The target was a DUF3291 domain-containing protein from Maricaulis.

Target sequence: MNAAAHHLAQINVAYARYDIEDPRFQPFVDLLDPVNAMAERMPGFIWRNAEPEPPGTLEAAGLGDPRLLVNMSVWMDIDSLAMFVFKTAHLKVMNRRAEWFRSVDAPTMALWWVKAGHVPTPQEAADKLDALARTGATPEAFTFHSLFLPDGSDFELDRSRFTLA

Starting minibinder: MTIREVISAFMDKFFEMLRRMKEQGISKEEAKERIKSFLQEFSVALKENGGNPETLEMALELFLFMLDIYFEDRQ

Modelled complex:
């Protein structure tokens, strides 16, 4: 194969209101592994980061705040990630996020293309969040509000495909 | 077992049930019927391990969501 396929990488971060062992956080914490296991079984899923990450790796990338939850994953295409993200938004564990996480003005999610087989690092992902904060969405780093194909052209997501009947 | 461990163990069994039913050509509606005894067993196990009604409700919602997604694949 002479042309590498591209896969969609994502990072999302969330700023917890509570320490992981706080009783108020436990309803979310109890569902964390199950939700991740579900993601791994979705069509088009490729990879997600280890929990926990190796010591020091998040800290070196500026993502070491103990109240910061970091999720990174790689998916075959935009539709595959969109299926997971938009379909899970209805779940109580997801739509109750404000009980457990605070709002911030900085970007909390970034998407970018990687060559097939590439596994993103925390530093790579943090750099994408920083780029998004500086310039807004570009083909280098973007969001579901402004999507791009690997060649940099615009992509329009048909959101009607993700509405439950 | 912890709540997380109970949910995880039952989720592994659930995925295998979904896989087999889909291979057999079972409709989504029939699959929902067939999983009722499994979900009842899960409910008992969760309660025996200290799960409260709100945790049970969210976990059941997750299982039913997974069934809906799994059976949306064409083929």
């Amino acid at each position: 194969m002479n042309a590498a396929a591209h896969h969609l990488a994502q990072i999302n971060v969330a700023y917890a209101r509570y320490d992981i062992e706080d009783p108020r956080f436990q309803p979310f914490v109890d569902l964390l592994d199950p939700v991740n296991a579900m993601a791994e079984r979705m069509p088009g899923f490729i990879w997600r980061n280890a929990e926990p990450e190796p010591p020091g790796t998040l800290e070196a990338a500026g993502l070491g705040d103990p109240r910061l939850l970091v999720n990174m994953s790689v998916w075959m295409d935009i539709d595959s990630l969109a299926m997971f993200v938009f379909k899970t938004a209805h779940l109580k564990v997801m739509n109750r996020r404000a009980e457990w996480f605070r709002s911030v003005d900085a970007p909390t999610m970034a998407l970018w293309w990687v060559k097939a087989g590439h596994v993103p690092t925390p530093q790579e992902a943090a750099d994408k969040l920083d780029a998004l904060a500086r310039t807004g969405a570009t083909p280098e780093a973007f969001t579901f509000h402004s999507l791009f194909l690997p060649d940099g052209s615009d992509f329009e997501l048909d959101r009607s495909r993700f509405t439950l009947a | 077992m912890t709540i997380r461990e109970v949910i995880s163990a039952f989720m592994d069994k659930f995925f295998e049930m979904l896989r087999r039913m889909k291979e057999q050509g079972i409709s989504k509606e029939e699959a929902k019927e067939r999983i009722k005894s499994f979900l009842q067993e899960f409910s008992v196990a969760l309660k025996e391990n200290g799960g409260n009604p709100e945790t049970l409700e969210m976990a059941l919602e997750l299982f039913l969501f997974m069934l809906d997604i799994y059976f949306e694949d064409r083929q």

All structures and outcomes here were computed, not measured.

## Variant 1

The binder received glycine in place of Met58 and aspartate in place of Glu72. Met58 had rested against target Pro27, Leu31, Lys92 and Val93; Glu72 had formed a salt bridge with target Lys87. The predicted consequence was a loss of binding relative to the parent, meaning the best design so far. Both new residues only grazed the target, and glycine probably left a hydrophobic patch uncovered.

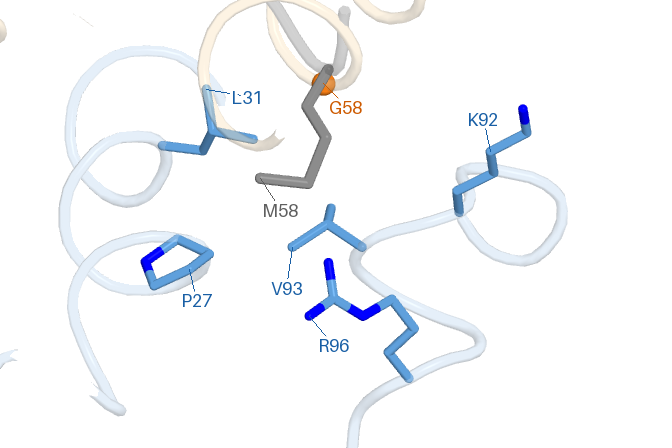
Glycine (orange) in place of Met58 (gray), with target Pro27, Leu31, Lys92 and Val93 (blue). Here and below, any dashes link polar atoms that lie close in one sampled model; the text counts only contacts that most of the models share.

## Variant 2

Alanine stood in place of Met11, which had touched target Pro34, and tyrosine in place of Leu62, which had met target Pro34, Val35 and Met38. Modelled affinity was far lower than the parent's. The binder shifted, leaving Ala11 against target Arg41 and Tyr62 against only target Met38. Tyrosine may have fitted leucine's space poorly.

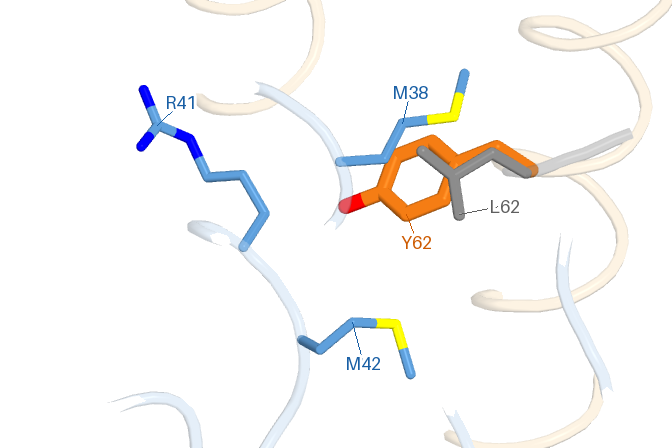
Tyrosine in place of Leu62 near target Met38, Arg41 and Met42, with the parent overlaid on the new pose.

## Variant 3

This variant had proline in place of Asp12, which had paired with target Arg41, and aspartate in place of Phe65, which had covered target Met38, Lys87, Thr88 and Leu91. Predicted affinity went down. Pro12 made no lasting contact, while Asp65 touched target Thr88 and hydrogen-bonded to the target's Ala89 backbone. Lost packing and proline's strain on a helix could both have contributed.

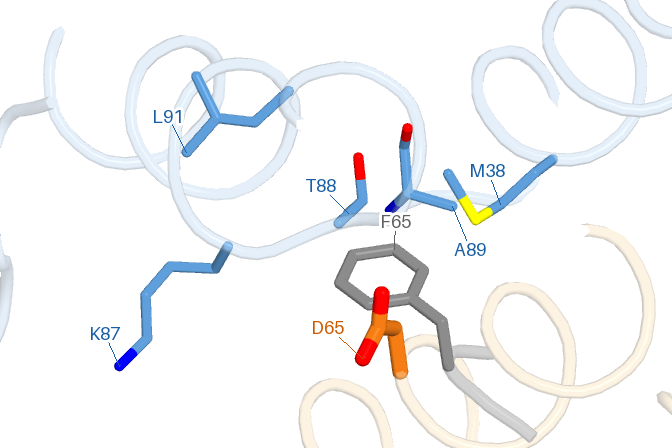
Aspartate in place of Phe65, with target Met38, Thr88 and Ala89.

## Variant 4

Phe15 had leaned on target Arg41, while Glu61 had touched target Leu91 and hydrogen-bonded to the target's Lys92 backbone. With histidine in place of Phe15 and lysine in place of Glu61, the binder was predicted to fall far short of the parent. In a shifted pose, His15 reached target Pro43 and the Arg41 backbone, but Lys61 found no stable partner. The charge reversal possibly removed an anchor.

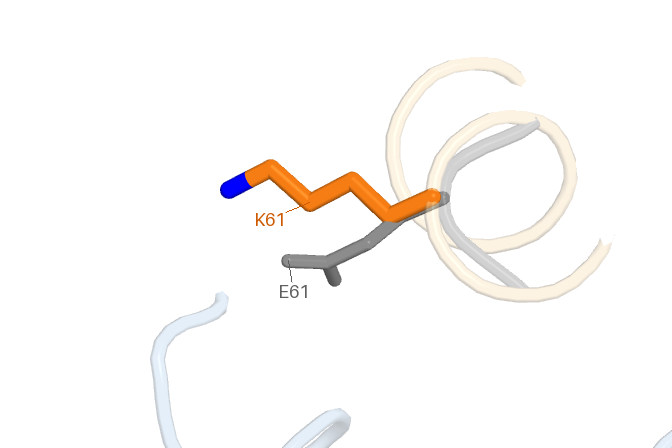
Lysine in place of Glu61, with the parent overlaid on the new pose.

## Variant 5

Methionine went in place of both Ile69, which had touched target Met42 and Lys87, and Tyr70, which had lacked a steady partner. By the model's reckoning, this was a stronger binder, and it became the parent. Met69 touched target Met42, Met70 stayed unengaged, and binder Glu54 gained contact with target Arg96. The local contacts did not explain the improvement.

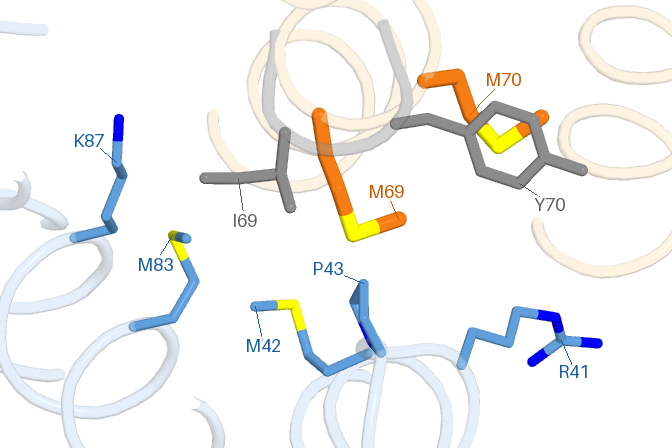
Methionines in place of Ile69 and Tyr70, with target Met42, Met83 and Lys87.

## Variant 6

The binder took methionine in place of Ser8, isoleucine in place of Arg19, and phenylalanine in place of Met11 and Met66. Ser8 had grazed target Asp33 and Pro34, Arg19 had been unengaged, and the methionines had touched target Pro34 and Met38, respectively. The computed result was a gain in binding, and all four were carried forward. Met8 covered target Asp33, Pro34 and Ala37; Phe11, target Pro34, Ala37 and Met38; and Phe66, target Met38 and Arg41. Together they probably buried more of this target helix.

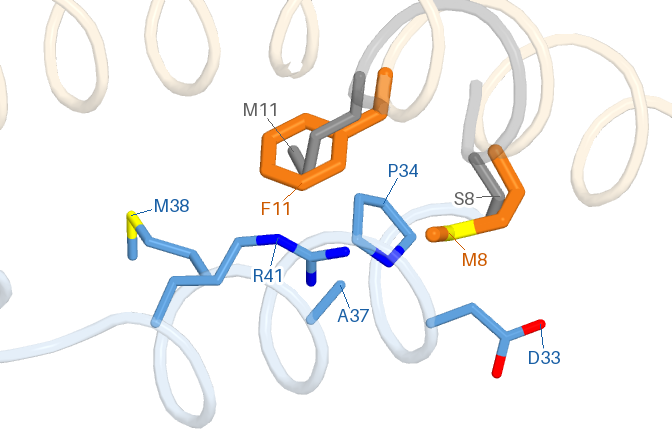
Phenylalanine in place of Met11 and methionine in place of Ser8, with target Pro34, Ala37 and Met38.

## Variant 7

Serine went in place of Thr55, which had skimmed target Pro27, Asp30 and Leu31, and phenylalanine in place of Glu72, the partner of target Lys87. Modelled affinity was similar, and the parent was retained. Ser55 hydrogen-bonded to target Asp30, while Phe72 only brushed target Lys87. Either the lost salt bridge mattered little or the changes offset each other.

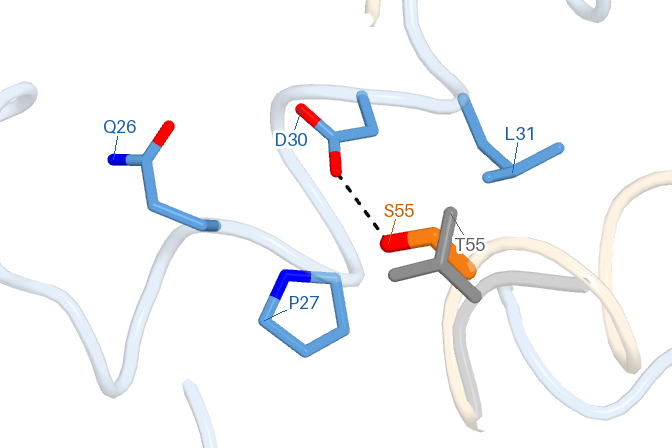
Serine in place of Thr55, with target Pro27, Asp30 and Leu31.

## Variant 8

The replacements were leucine in place of Arg4 and Phe11, serine in place of Glu54 and valine in place of Glu57. The three charged residues had paired with target Asp33, Arg96 and Lys92, respectively; Phe11 had covered target Pro34, Ala37 and Met38. Predicted affinity dropped sharply. The binder could not be placed reliably, perhaps because three salt bridges were removed together.

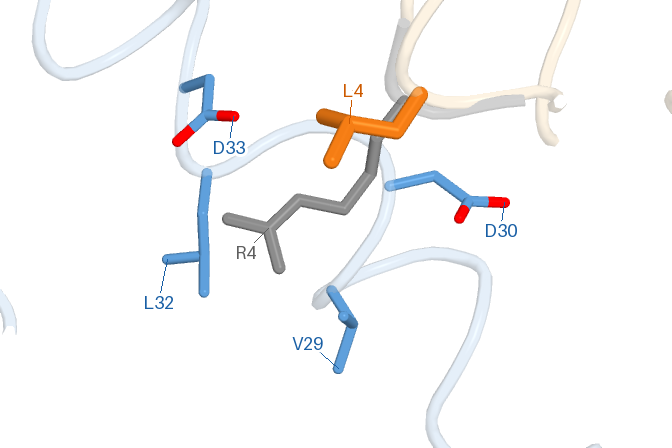
Leucine in place of Arg4, overlaid on the parent's pose near target Val29, Asp30 and Asp33.

## Variant 9

Binder Phe11 and Leu62 had shared target Pro34 and Met38. With methionine in place of Phe11 and serine in place of Leu62, the binder was expected to underperform the parent badly. Met11 kept both contacts, but Ser62 reached only target Met38. Small, polar serine probably left this nonpolar site underfilled.

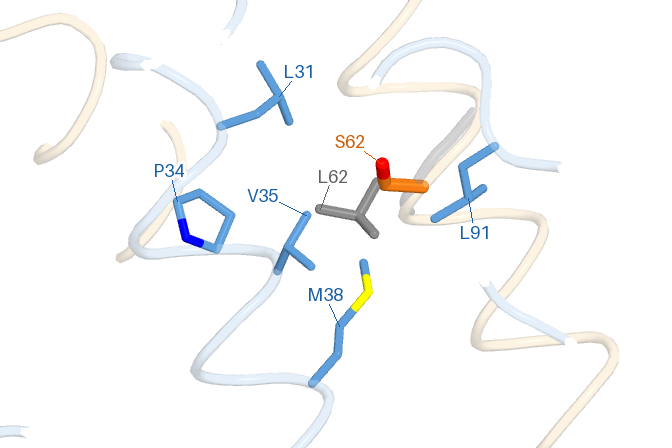
Serine in place of Leu62, with target Pro34, Val35 and Met38.

## Variant 10

Isoleucine went in place of both Met58, which had spanned target Pro27, Leu31, Lys92, Val93 and Trp100, and Leu62, which had met target Pro34, Val35 and Met38. The model judged this a much weaker binder. Ile58 kept target Leu31 and Lys92, and Ile62 touched only target Leu31. Branching close to the backbone apparently spoiled the fit, although both positions stayed hydrophobic.

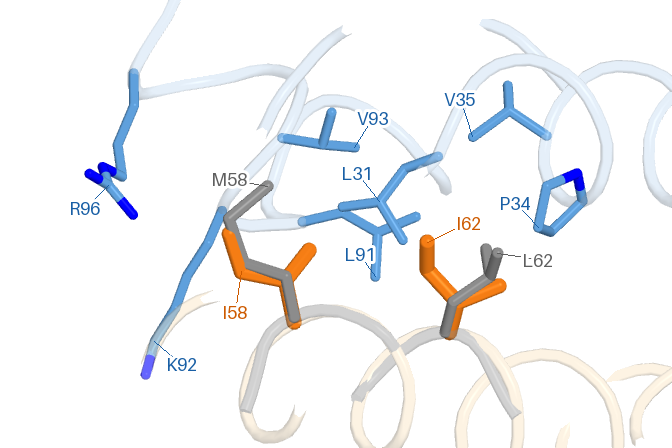
Isoleucines in place of Met58 and Leu62, with target Leu31, Pro34 and Lys92.

## Variant 11

Leucine stood in place of both Ala59, which had grazed target Leu31, and Phe65, which had covered target Met38, Lys87, Thr88 and Leu91. The predicted effect on binding was a gain, making this the parent. Leu59 reached target Leu31 and Pro34, Leu65 kept the ring's partners, and binder Thr55 hydrogen-bonded to target Asp30. Fuller packing plausibly helped, though neither replacement was tested alone.

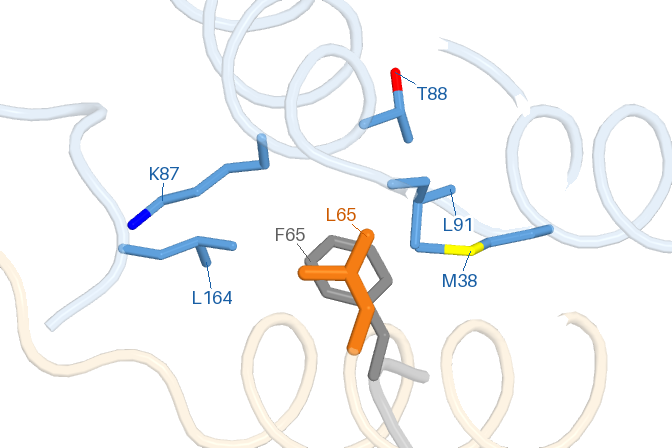
Leucine in place of Phe65, with target Met38, Lys87, Thr88 and Leu91.

## Variant 12

Next came valine in place of Leu59, which had touched target Leu31 and Pro34, and serine in place of Leu65, whose partners included target Met38 and Leu91. Computed affinity was much lower. Val59 merely brushed target Leu31, while Ser65 met target Thr88 and hydrogen-bonded to the target's Ala89 backbone. That bond seemed a poor exchange for hydrophobic bulk.

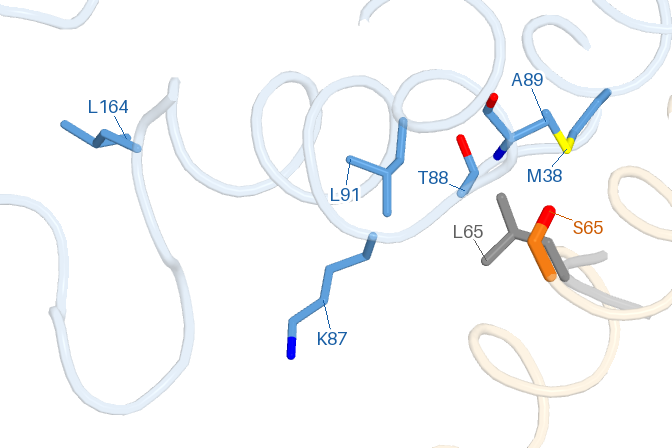
Serine in place of Leu65, with target Met38, Thr88 and Ala89.

## Variant 13

Threonine went in place of Ser27, an unengaged binder loop residue, and asparagine in place of Met58, which had contacted target Pro27, Leu31, Lys92 and Val93. Predicted affinity stayed about the same, and the parent was kept. Asn58 still lay against target Leu31 and Val93, suggesting that a medium-sized polar side chain could serve here.

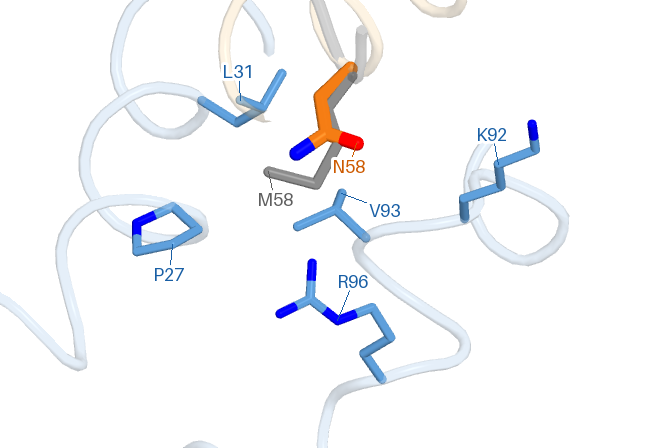
Asparagine in place of Met58, with target Leu31, Lys92 and Val93.

## Variant 14

This variant combined glutamine in place of Phe11, tryptophan in place of Met58, valine in place of Glu61 and methionine in place of Leu62. Phe11 and Leu62 had shared target Met38; Met58 and Glu61 had shared target Lys92. So altered, the binder was predicted to trail the parent by far. Trp58 reached target Arg96 and Trp100, Val61 lacked glutamate's backbone hydrogen bond, and Met62 lost target Leu31 and Pro34. A bond from Gln11 to the target's Pro34 backbone apparently could not compensate.

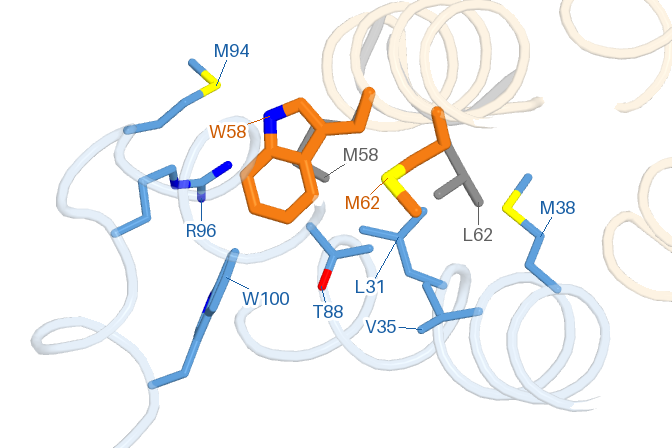
Tryptophan in place of Met58 and methionine in place of Leu62, with target Leu31, Met38 and Trp100.

## Variant 15

The binder received glutamine in place of Arg4, aspartate in place of Leu62, and leucine in place of Ile7 and Glu72. Arg4 had paired with target Asp33, Ile7 had touched target Pro34, and Leu62 had covered target Leu31, Pro34, Val35 and Met38; Glu72 was by then unengaged. The model rated this a far weaker binder. No trustworthy pose emerged, possibly because burying aspartate among nonpolar residues is costly.

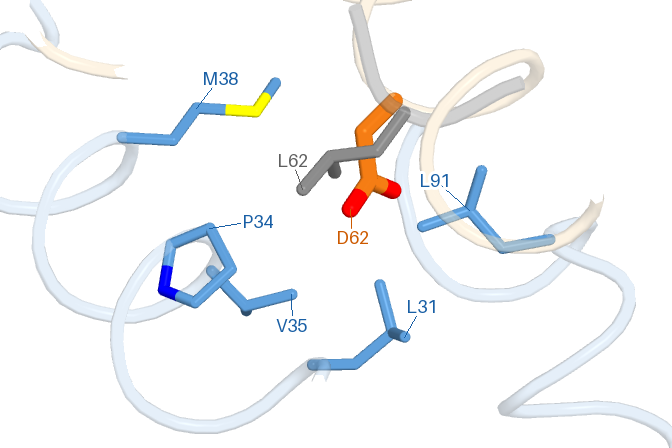
Aspartate in place of Leu62, overlaid on the parent's pose near target Leu31, Val35 and Met38.

## Variant 16

Glutamine went in place of Ile3, tryptophan in place of Met70, and methionine in place of Glu61 and Leu65. The first two had grazed target Asp30 and Met42, respectively; the others had shared target Leu91. The modelled consequence was a large loss of binding. Gln3 hydrogen-bonded to target Asp30, Trp70 skimmed target Arg41, and Met65 kept leucine's partners. Met61 had no persistent contact, making glutamate's lost backbone bond a plausible cause.

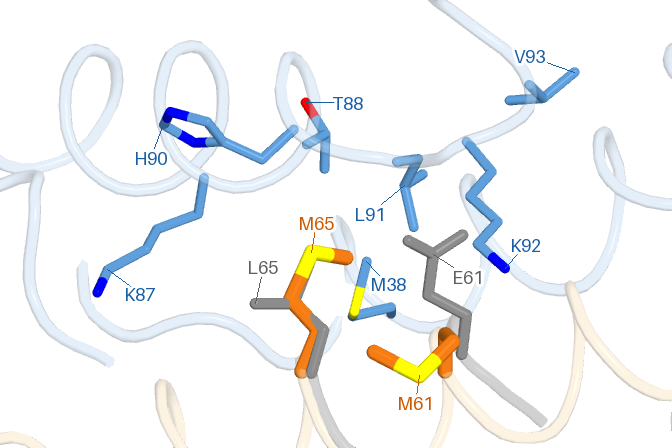
Methionines in place of Leu65 and Glu61, with target Met38, Leu91 and Lys92.

## Variant 17

The replacements were glutamine in place of Arg4, phenylalanine in place of Met8, arginine in place of Glu57 and aspartate in place of the unengaged Glu72. Arg4 and Glu57 had paired with target Asp33 and Lys92; Met8 had covered target Asp33 and Pro34. Expected affinity was far below the parent's. Gln4 bonded to target Asp30, Phe8 kept only target Asp33, and Arg57 disengaged. The lost salt bridges may have outweighed new ones, including Asp72's with target Arg161.

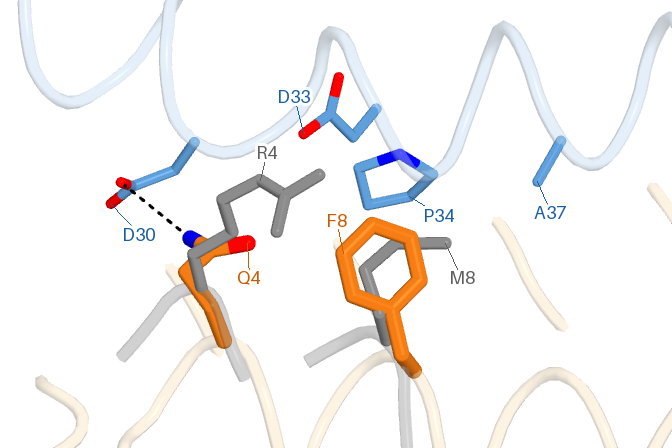
Phenylalanine in place of Met8 and glutamine in place of Arg4, with target Asp30, Asp33 and Pro34.

## Variant 18

This variant had tyrosine in place of Arg4, tryptophan in place of Phe15, lysine in place of Glu54 and leucine in place of Glu61. Their target partners had included Asp33, Arg41, Arg96 and Lys92, respectively. Predicted affinity fell steeply. Tyr4 and Trp15 kept those partners, but Leu61 touched only target Leu91. Lys54 paired with target Glu99 while sitting near the like-charged target Arg96. Repulsion there and several lost contacts with target Lys92 probably contributed.

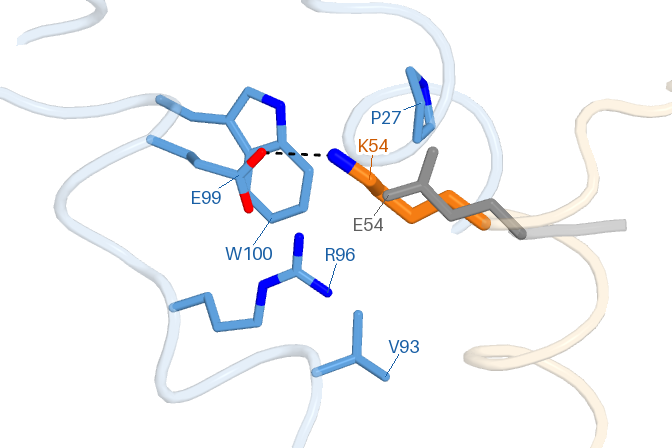
Lysine in place of Glu54, with target Arg96, Glu99 and Trp100.

## Variant 19

Binder Glu61 had held target Leu91 and Lys92, and Leu62 had covered target Leu31, Pro34, Val35 and Met38. With methionine in place of Glu61 and phenylalanine in place of Leu62, the binder was predicted to underperform the parent. Phe62 kept leucine's partners and added target Leu91, which Met61 scarcely reached. The missing hydrogen bond, or disturbed packing around the ring, could explain the decline.

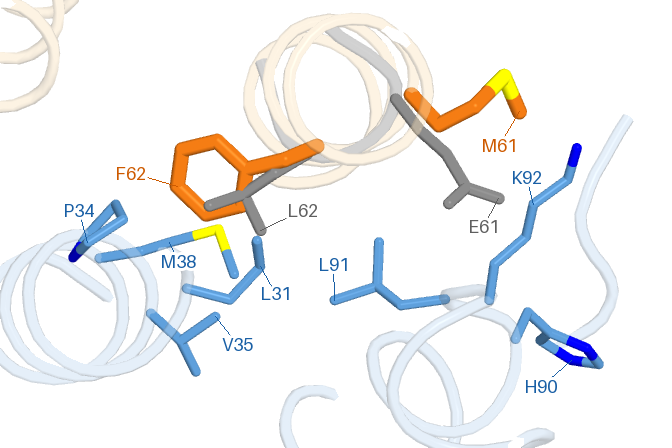
Phenylalanine in place of Leu62 and methionine in place of Glu61, with target Met38, Leu91 and Lys92.

## What the predictions favored

Variant 11, which also carried the replacements of variants 5 and 6, was the best design, with predicted binding far better than at the start.

Final sequence: MTIREVIMAFFDKFFEMLIRMKEQGISKEEAKERIKSFLQEFSVALKENGGNPETLEMLLELFLLFLDMMFEDRQ

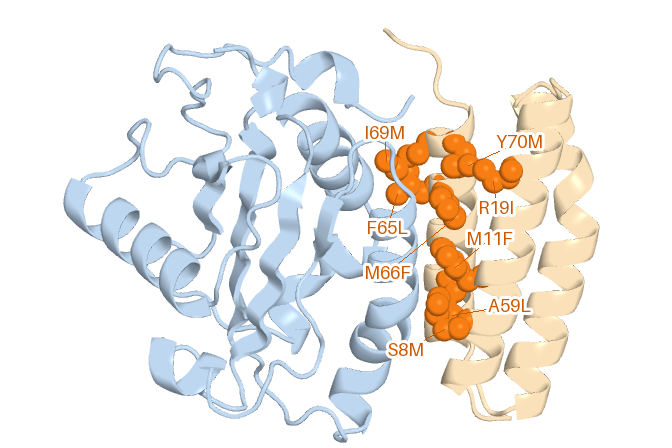
The final complex, with the target pale blue, the binder pale orange and side chains changed from the start as orange spheres.

The predictions favored a hydrophobic face, built from the binder's first and third helices, over target Leu31, Pro34, Val35, Met38 and Leu91. Leucines at binder positions 59, 62 and 65 formed its center, flanked by Met8, Phe11, Phe66 and Met69. Every variant that replaced Leu62 fared worse, though each carried other changes. Binder position 58 accepted methionine or asparagine, both of which reached target Leu31 and Val93.

Around this face, the favored design matched charges: binder Arg4 with target Asp33, and binder Asp12, Glu54 and Glu57 with target Arg41, Arg96 and Lys92. Binder Glu61 held the target's Lys92 backbone, and every variant lacking it had weaker predicted binding. The combined replacements argued against reversing these charges, putting serine or aspartate at binder positions 62 or 65, and assuming that any hydrophobic shape could stand in for Leu62.